Redesigning a minibinder against HisH

The target was the bacterial imidazole glycerol phosphate synthase subunit HisH: MIGIIDYGAGNLRSVKKAIDFLNIDNVIIQSQADFTEHIEKIILPGVGSFGAAVETMKAKKLYDPVAEWLAADQPFLGICLGMQMLFGDSEESPGVKGFDVFHGNIPQFTQGKVPQIGWNQVQHTRFTPLFEGIADNAFFYFLHGYYVNPESPEVAIAATDYGITYTSAVQKGRIYGVQFHPEKSSDVGIQLLRNWVTLC

The starting binder had 78 residues: QEYVKDLVKDFLEDLKKMSKKALEDMLDDVDEDDTIDELIDKAIEAFIDGYLEYQEYYNPNEEKVTREELEELFKEYR

The site on the target comprised the aromatic strand residues W119, F139 and Y141, together with loops bearing G10, V47 to S49, E92, K113 to G118, L143, K184 and S186. Structures and outcomes alike were computed by a predictive model, not measured in an assay. Each design was built from and compared with the reference, the best sequence so far, initially the starting binder.

The first design was D28K/F47Q/E53Q. Binder loop residue D28 had rested on target S186, while in helix 3, F47 met target I117, and E53 touched target L143 and formed a salt bridge with target K184. Predicted association was disfavored relative to the reference. The variant could not be placed reliably, so the cause stayed open, although polar glutamine may have been a poor partner for I117.

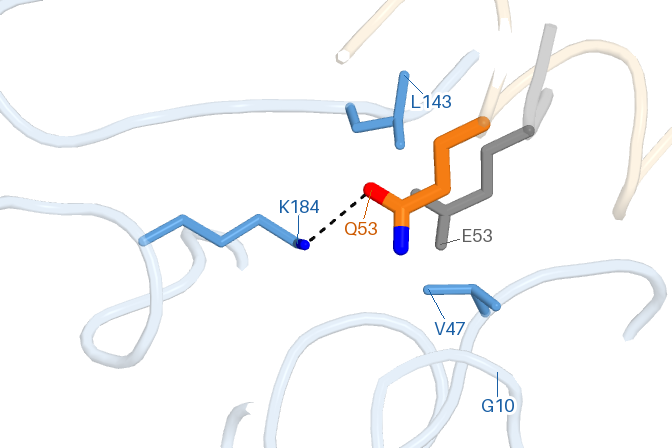
E53Q near target V47, L143 and K184, with the old side chain gray, the new one orange and target residues blue. These views use one predicted model apiece and draw its polar contacts as dashes; the text follows the consensus of the predictions, so the two can differ.

In L27V/Y54F, the loop leucine had contacted target W119 and hydrogen-bonded through its backbone to target S186, and the helix 3 tyrosine had lain against target P115 and L143. Per the model, binding moved downward. No dependable structure emerged to show whether the shorter loop side chain or the missing hydroxyl mattered.

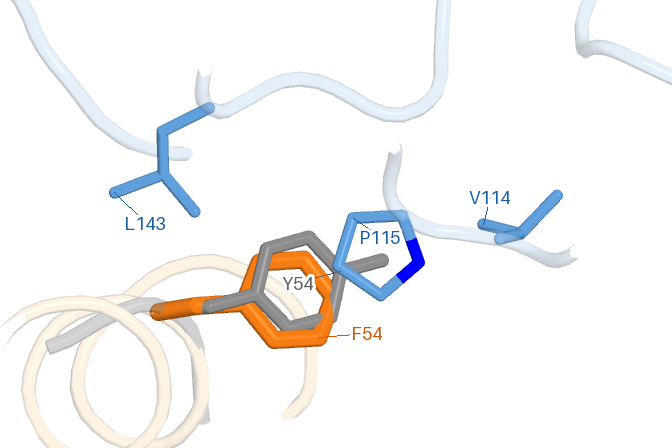
Y54F laid onto the earlier design's pose, beside target V114, P115 and L143.

M26I/A46Y changed residues in helices 2 and 3 that both touched target W119, with M26 also making a backbone hydrogen bond to it. This sequence was predicted to bind more tightly and became the reference. Both new residues kept those contacts, while I26 added target F139, and Y46 met target Y141 through packing and a backbone hydrogen bond. Fuller coverage of the aromatic patch probably helped, though neither substitution was tested alone.

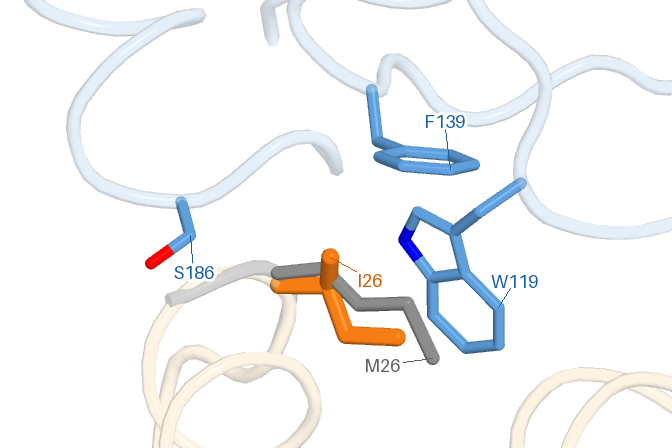
M26I with target W119, F139 and S186.

D6N/L7Y/L27K replaced two helix 1 residues lying against target K113 and the loop leucine on target W119. The modelled complex showed impaired binding. Binder Y7 gained hydrogen bonds to the target backbone at P115 and I117, but N6 only grazed K113, and K27 left W119 while keeping its backbone bond. The lost hydrophobic packing may have outweighed the new polar contacts.

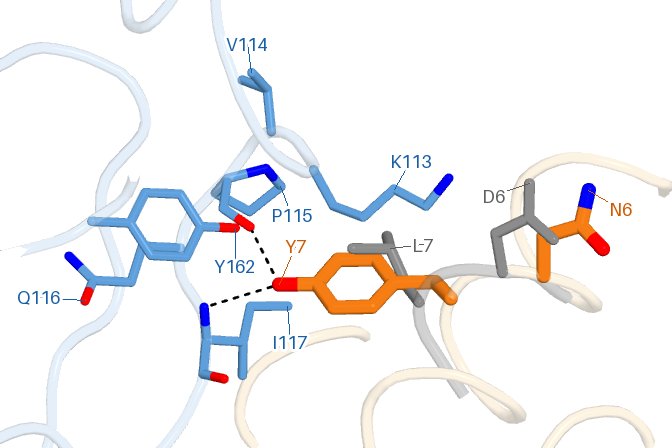
L7Y and D6N beside the target stretch from K113 to I117.

F11W/Y58F altered a helix 1 ring on target G118 and W119, and a helix 3 ring that touched target G48 and E92 and hydrogen-bonded to the G48 backbone. Predicted affinity stood about level with that of the reference, which was retained. Binder W11 shifted to target I117 as F47 took over its former partners, and F58 kept its packing without the hydrogen bond. Gains and losses may have roughly cancelled.

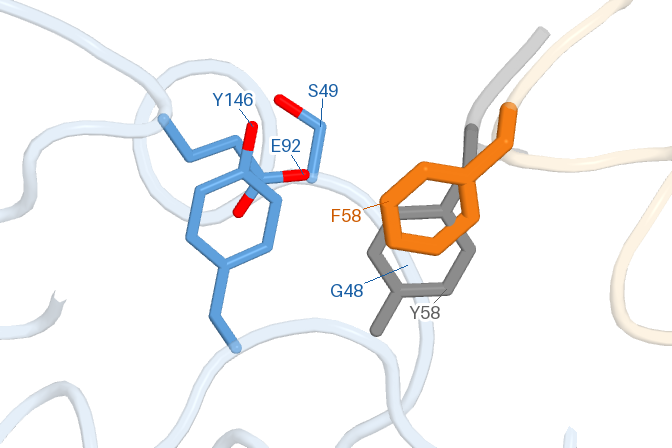
Y58F with target G48, S49, E92 and Y146.

L15V/L27S shortened two leucines, one in helix 1 that skimmed target W119 and the loop residue that leaned on it. In simulations, this variant was predicted to bind far less favorably than the reference. Its placement was uncertain, but a loss accompanying valine, lysine and now serine suggested that position 27 needed leucine's nonpolar reach.

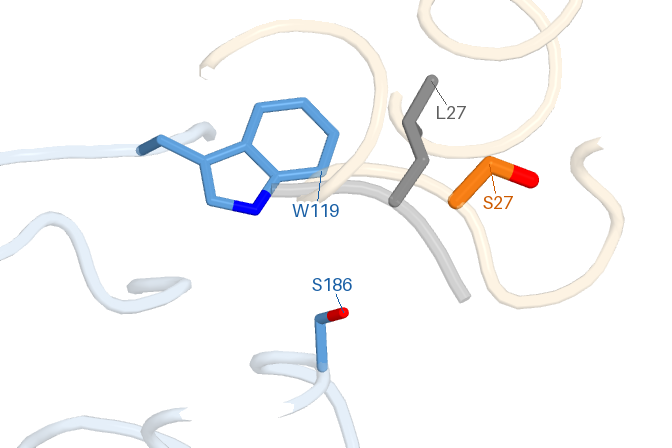
L27S laid onto the earlier design's pose, with target W119 and S186.

E24L/Y54W paired a helix 2 position lacking steady target contact with the tyrosine on target P115. Computed association was favored, and this design became the reference. Binder L24 stayed out of contact, whereas W54 spanned target V114, P115 and L143. The larger ring plausibly covered this nonpolar surface better, although leucine could also have stabilized its helix.

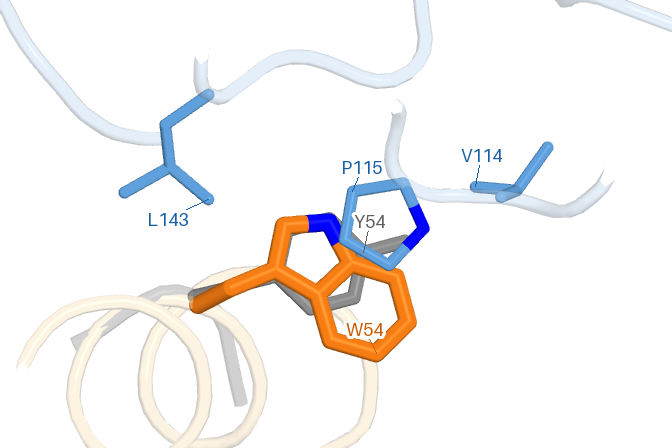
Y54W with target V114, P115 and L143.

G50S/Y57E changed helix 3, where the glycine had brushed target I117, Y141 and L143 and the tyrosine had covered target V47 and G48. Modelled binding moved downward from the reference. Binder S50 hydrogen-bonded to Y141, but Y46 lost its backbone bond to that residue, W54 left target V114, and E57 kept only V47. With other contacts also forming, including Y46 with target K184, the structure offered no single explanation.

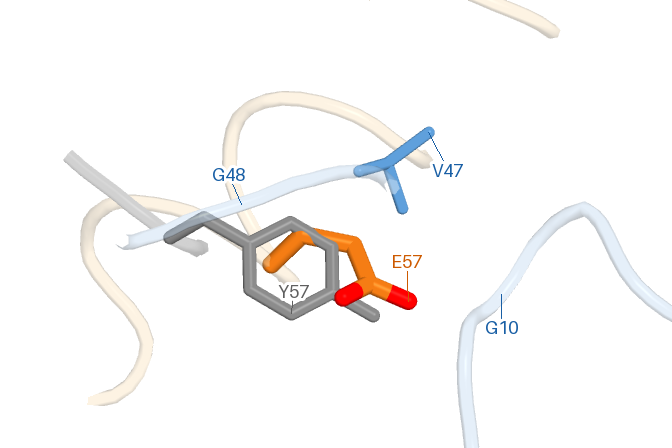
Y57E with target G10, V47 and G48.

L7P/Y46F replaced the leucine against target K113 and the tyrosine across target W119 and Y141. The sequence was predicted to bind much more loosely. Binder F46 kept only W119, while helix 1 lost its packing on K113 and the hydrogen bond from Y3 to target V114. Proline lacks the amide hydrogen that helices rely on, so it may have distorted helix 1, compounding the loss at Y141.

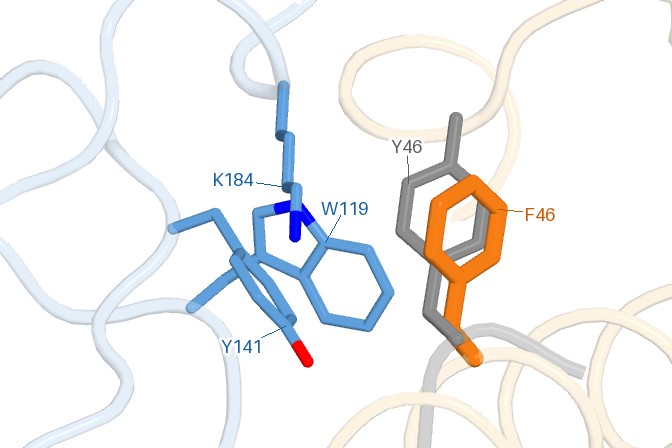
Y46F with target W119, Y141 and K184.

Next came Y3R/G50S/E53L. Binder Y3 had contacted target K113 and V114, G50 had lightly met target I117, Y141 and L143, and E53 had paired with target K184. The complex showed improved binding in the prediction and became the reference. R3 made little contact, but S50 settled against all three of its neighbors and hydrogen-bonded to Y141, while L53 lay on target G10 and V47. Binder D10 also reached K113. Closer packing along helix 3 apparently more than repaid the lost salt bridge.

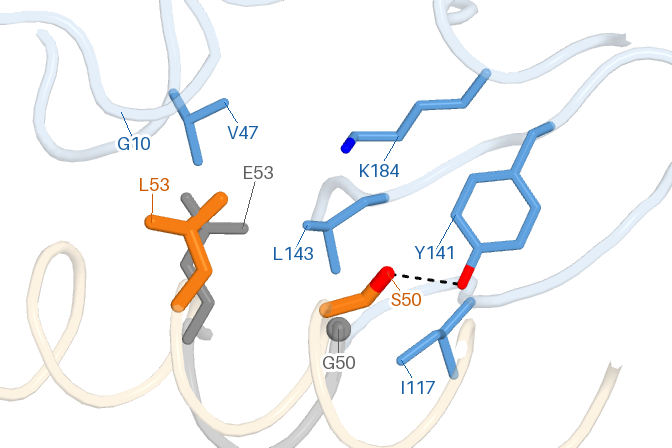
G50S and E53L with target G10, V47, I117, Y141, L143 and K184.

V4T/L15I/K17A fell within helix 1, and of the three residues only L15 had a steady partner, target W119. Expected affinity stood far below that of the reference. None of the new residues held a target contact. Isoleucine branches nearer the backbone than leucine and may have been unable to reach W119, consistent with the earlier valine, though the other substitutions could have affected the fold.

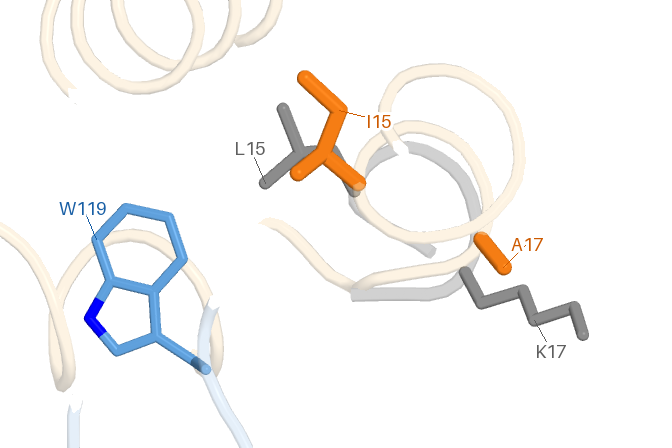
L15I and K17A with target W119.

S19P/Y57E/Y58T changed a loop serine with no stable target partner and two helix 3 tyrosines, then resting on target G10 and G48, respectively. In simulations, the variant was predicted to bind more favorably, and it became the reference. Binder P19 made no steady contact, E57 lay against target V47, and T58 only skimmed G48 and target E92. These contacts did not explain the gain, though proline may have stiffened the loop. Y57E had earlier appeared in a losing design, a reminder that a combined result cannot rank its parts.

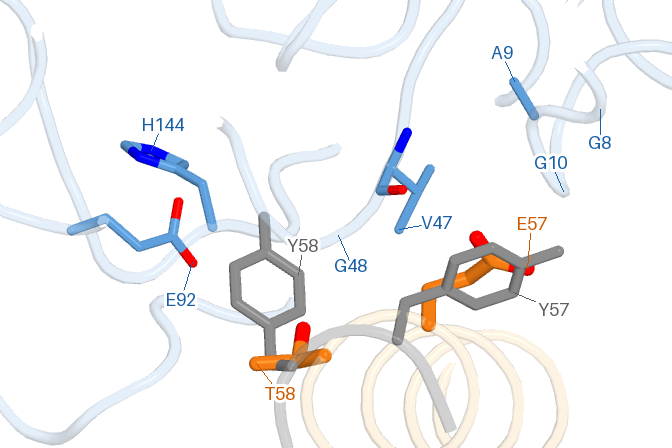
Y57E and Y58T near target G10, V47, G48 and E92.

I26Y/F47L enlarged the residue on target W119 and F139 and shrank the one on target I117. Association was strongly disfavored in the model, which found no reliable arrangement. Tyrosine may have crowded the aromatic patch, or leucine, like glutamine before it, may have been an inadequate replacement for the ring at position 47.

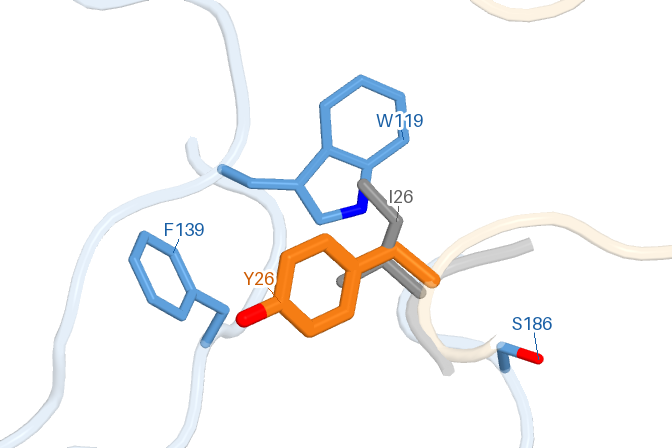
I26Y with target W119, F139 and S186.

L52I/T66S involved a helix 3 residue and a loop residue, neither in regular contact with the target. Modelled binding moved neither clearly up nor down, and the reference stayed. Both replacements remained off the interface, where such conservative changes were presumably easy to accommodate.

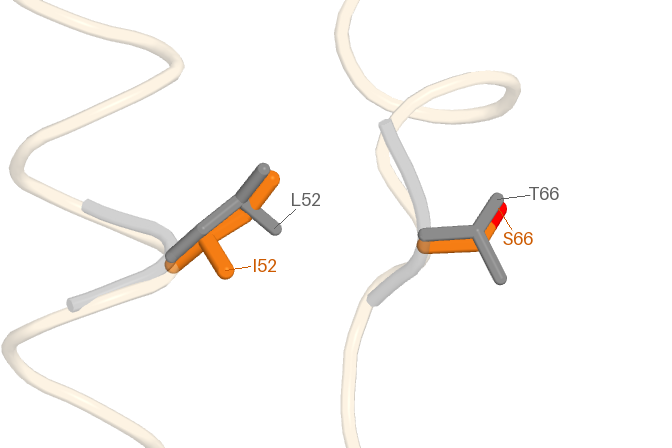
L52I and T66S, with no target residue near enough to draw.

D31T/I36V/P60D changed two loop positions and, at 36, one in helix 3, all without lasting target contacts. The sequence was expected to bind about as tightly as the reference and was not kept. The new residues found no partners, and an added contact between binder T58 and target G48 seemed to count for little.

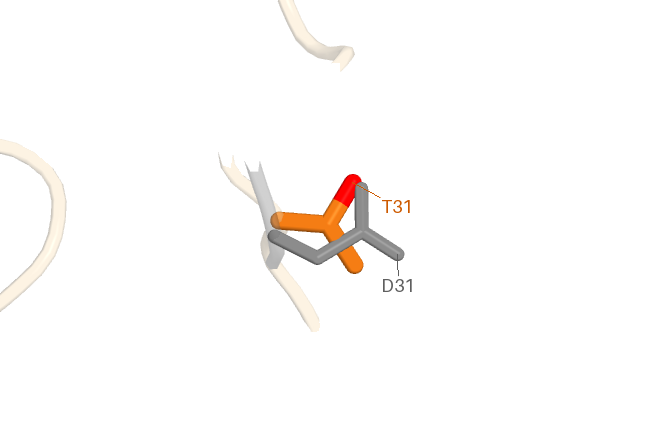
D31T, with no target residue close enough to show.

Q1N/D10G altered the binder's first residue, which had no steady target partner, and a helix 1 aspartate in a salt bridge with target K113. The computed complex showed essentially unchanged binding, leaving the reference in place. The bridge disappeared while binder L7 gained target V114 and P115, so either the bridge contributed little or the new packing compensated.

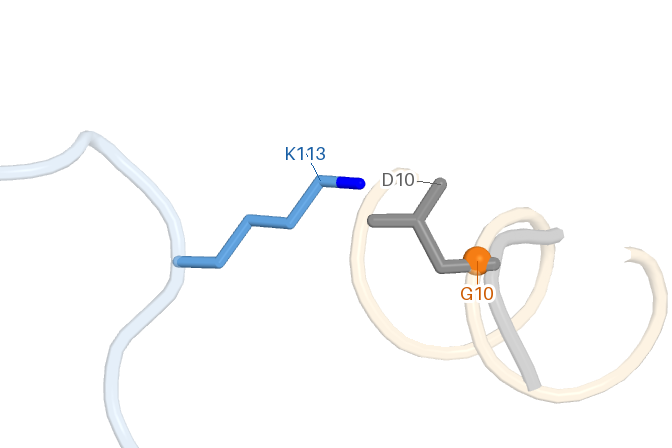
Binder D10G with target K113.

The best design carried Y3R/S19P/E24L/M26I/A46Y/G50S/E53L/Y54W/Y57E/Y58T and was predicted to bind far better than the start, with a confidently modelled interface. Its sequence was: QERVKDLVKDFLEDLKKMPKKALLDILDDVDEDDTIDELIDKAIEYFIDSYLLWQEETNPNEEKVTREELEELFKEYR

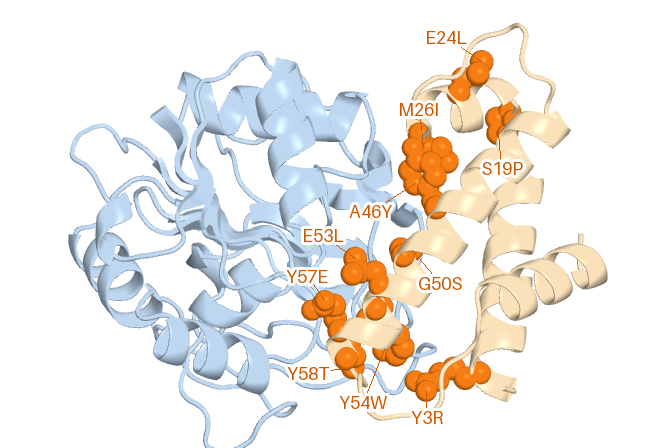
The final complex, with the target pale blue, the binder pale orange and side chains that differ from the start as orange spheres.

Overall, the predictions favored a binder that surrounded target W119 with nonpolar side chains, supplied by F11, L15, I26, L27 and A43, with I26 extending to target F139 and a tyrosine at 46 bridging to target Y141. Along helix 3, they favored phenylalanine at 47 against target I117, a small hydrogen-bonding serine at 50 beside Y141, leucine at 53 on target G10 and V47, and tryptophan at 54 over target P115 and L143. Because substitutions always came in groups, these individual preferences remained inferences.

The predictions argued against replacing the leucines at binder positions 7, 15 and 27, particularly with a helix-breaking proline at 7, and against a bulky ring at 26 or the loss of the ring at 47. Salt bridges to target K113 and K184 appeared dispensable, and well-fitted packing around the target's aromatic residues seemed to matter more.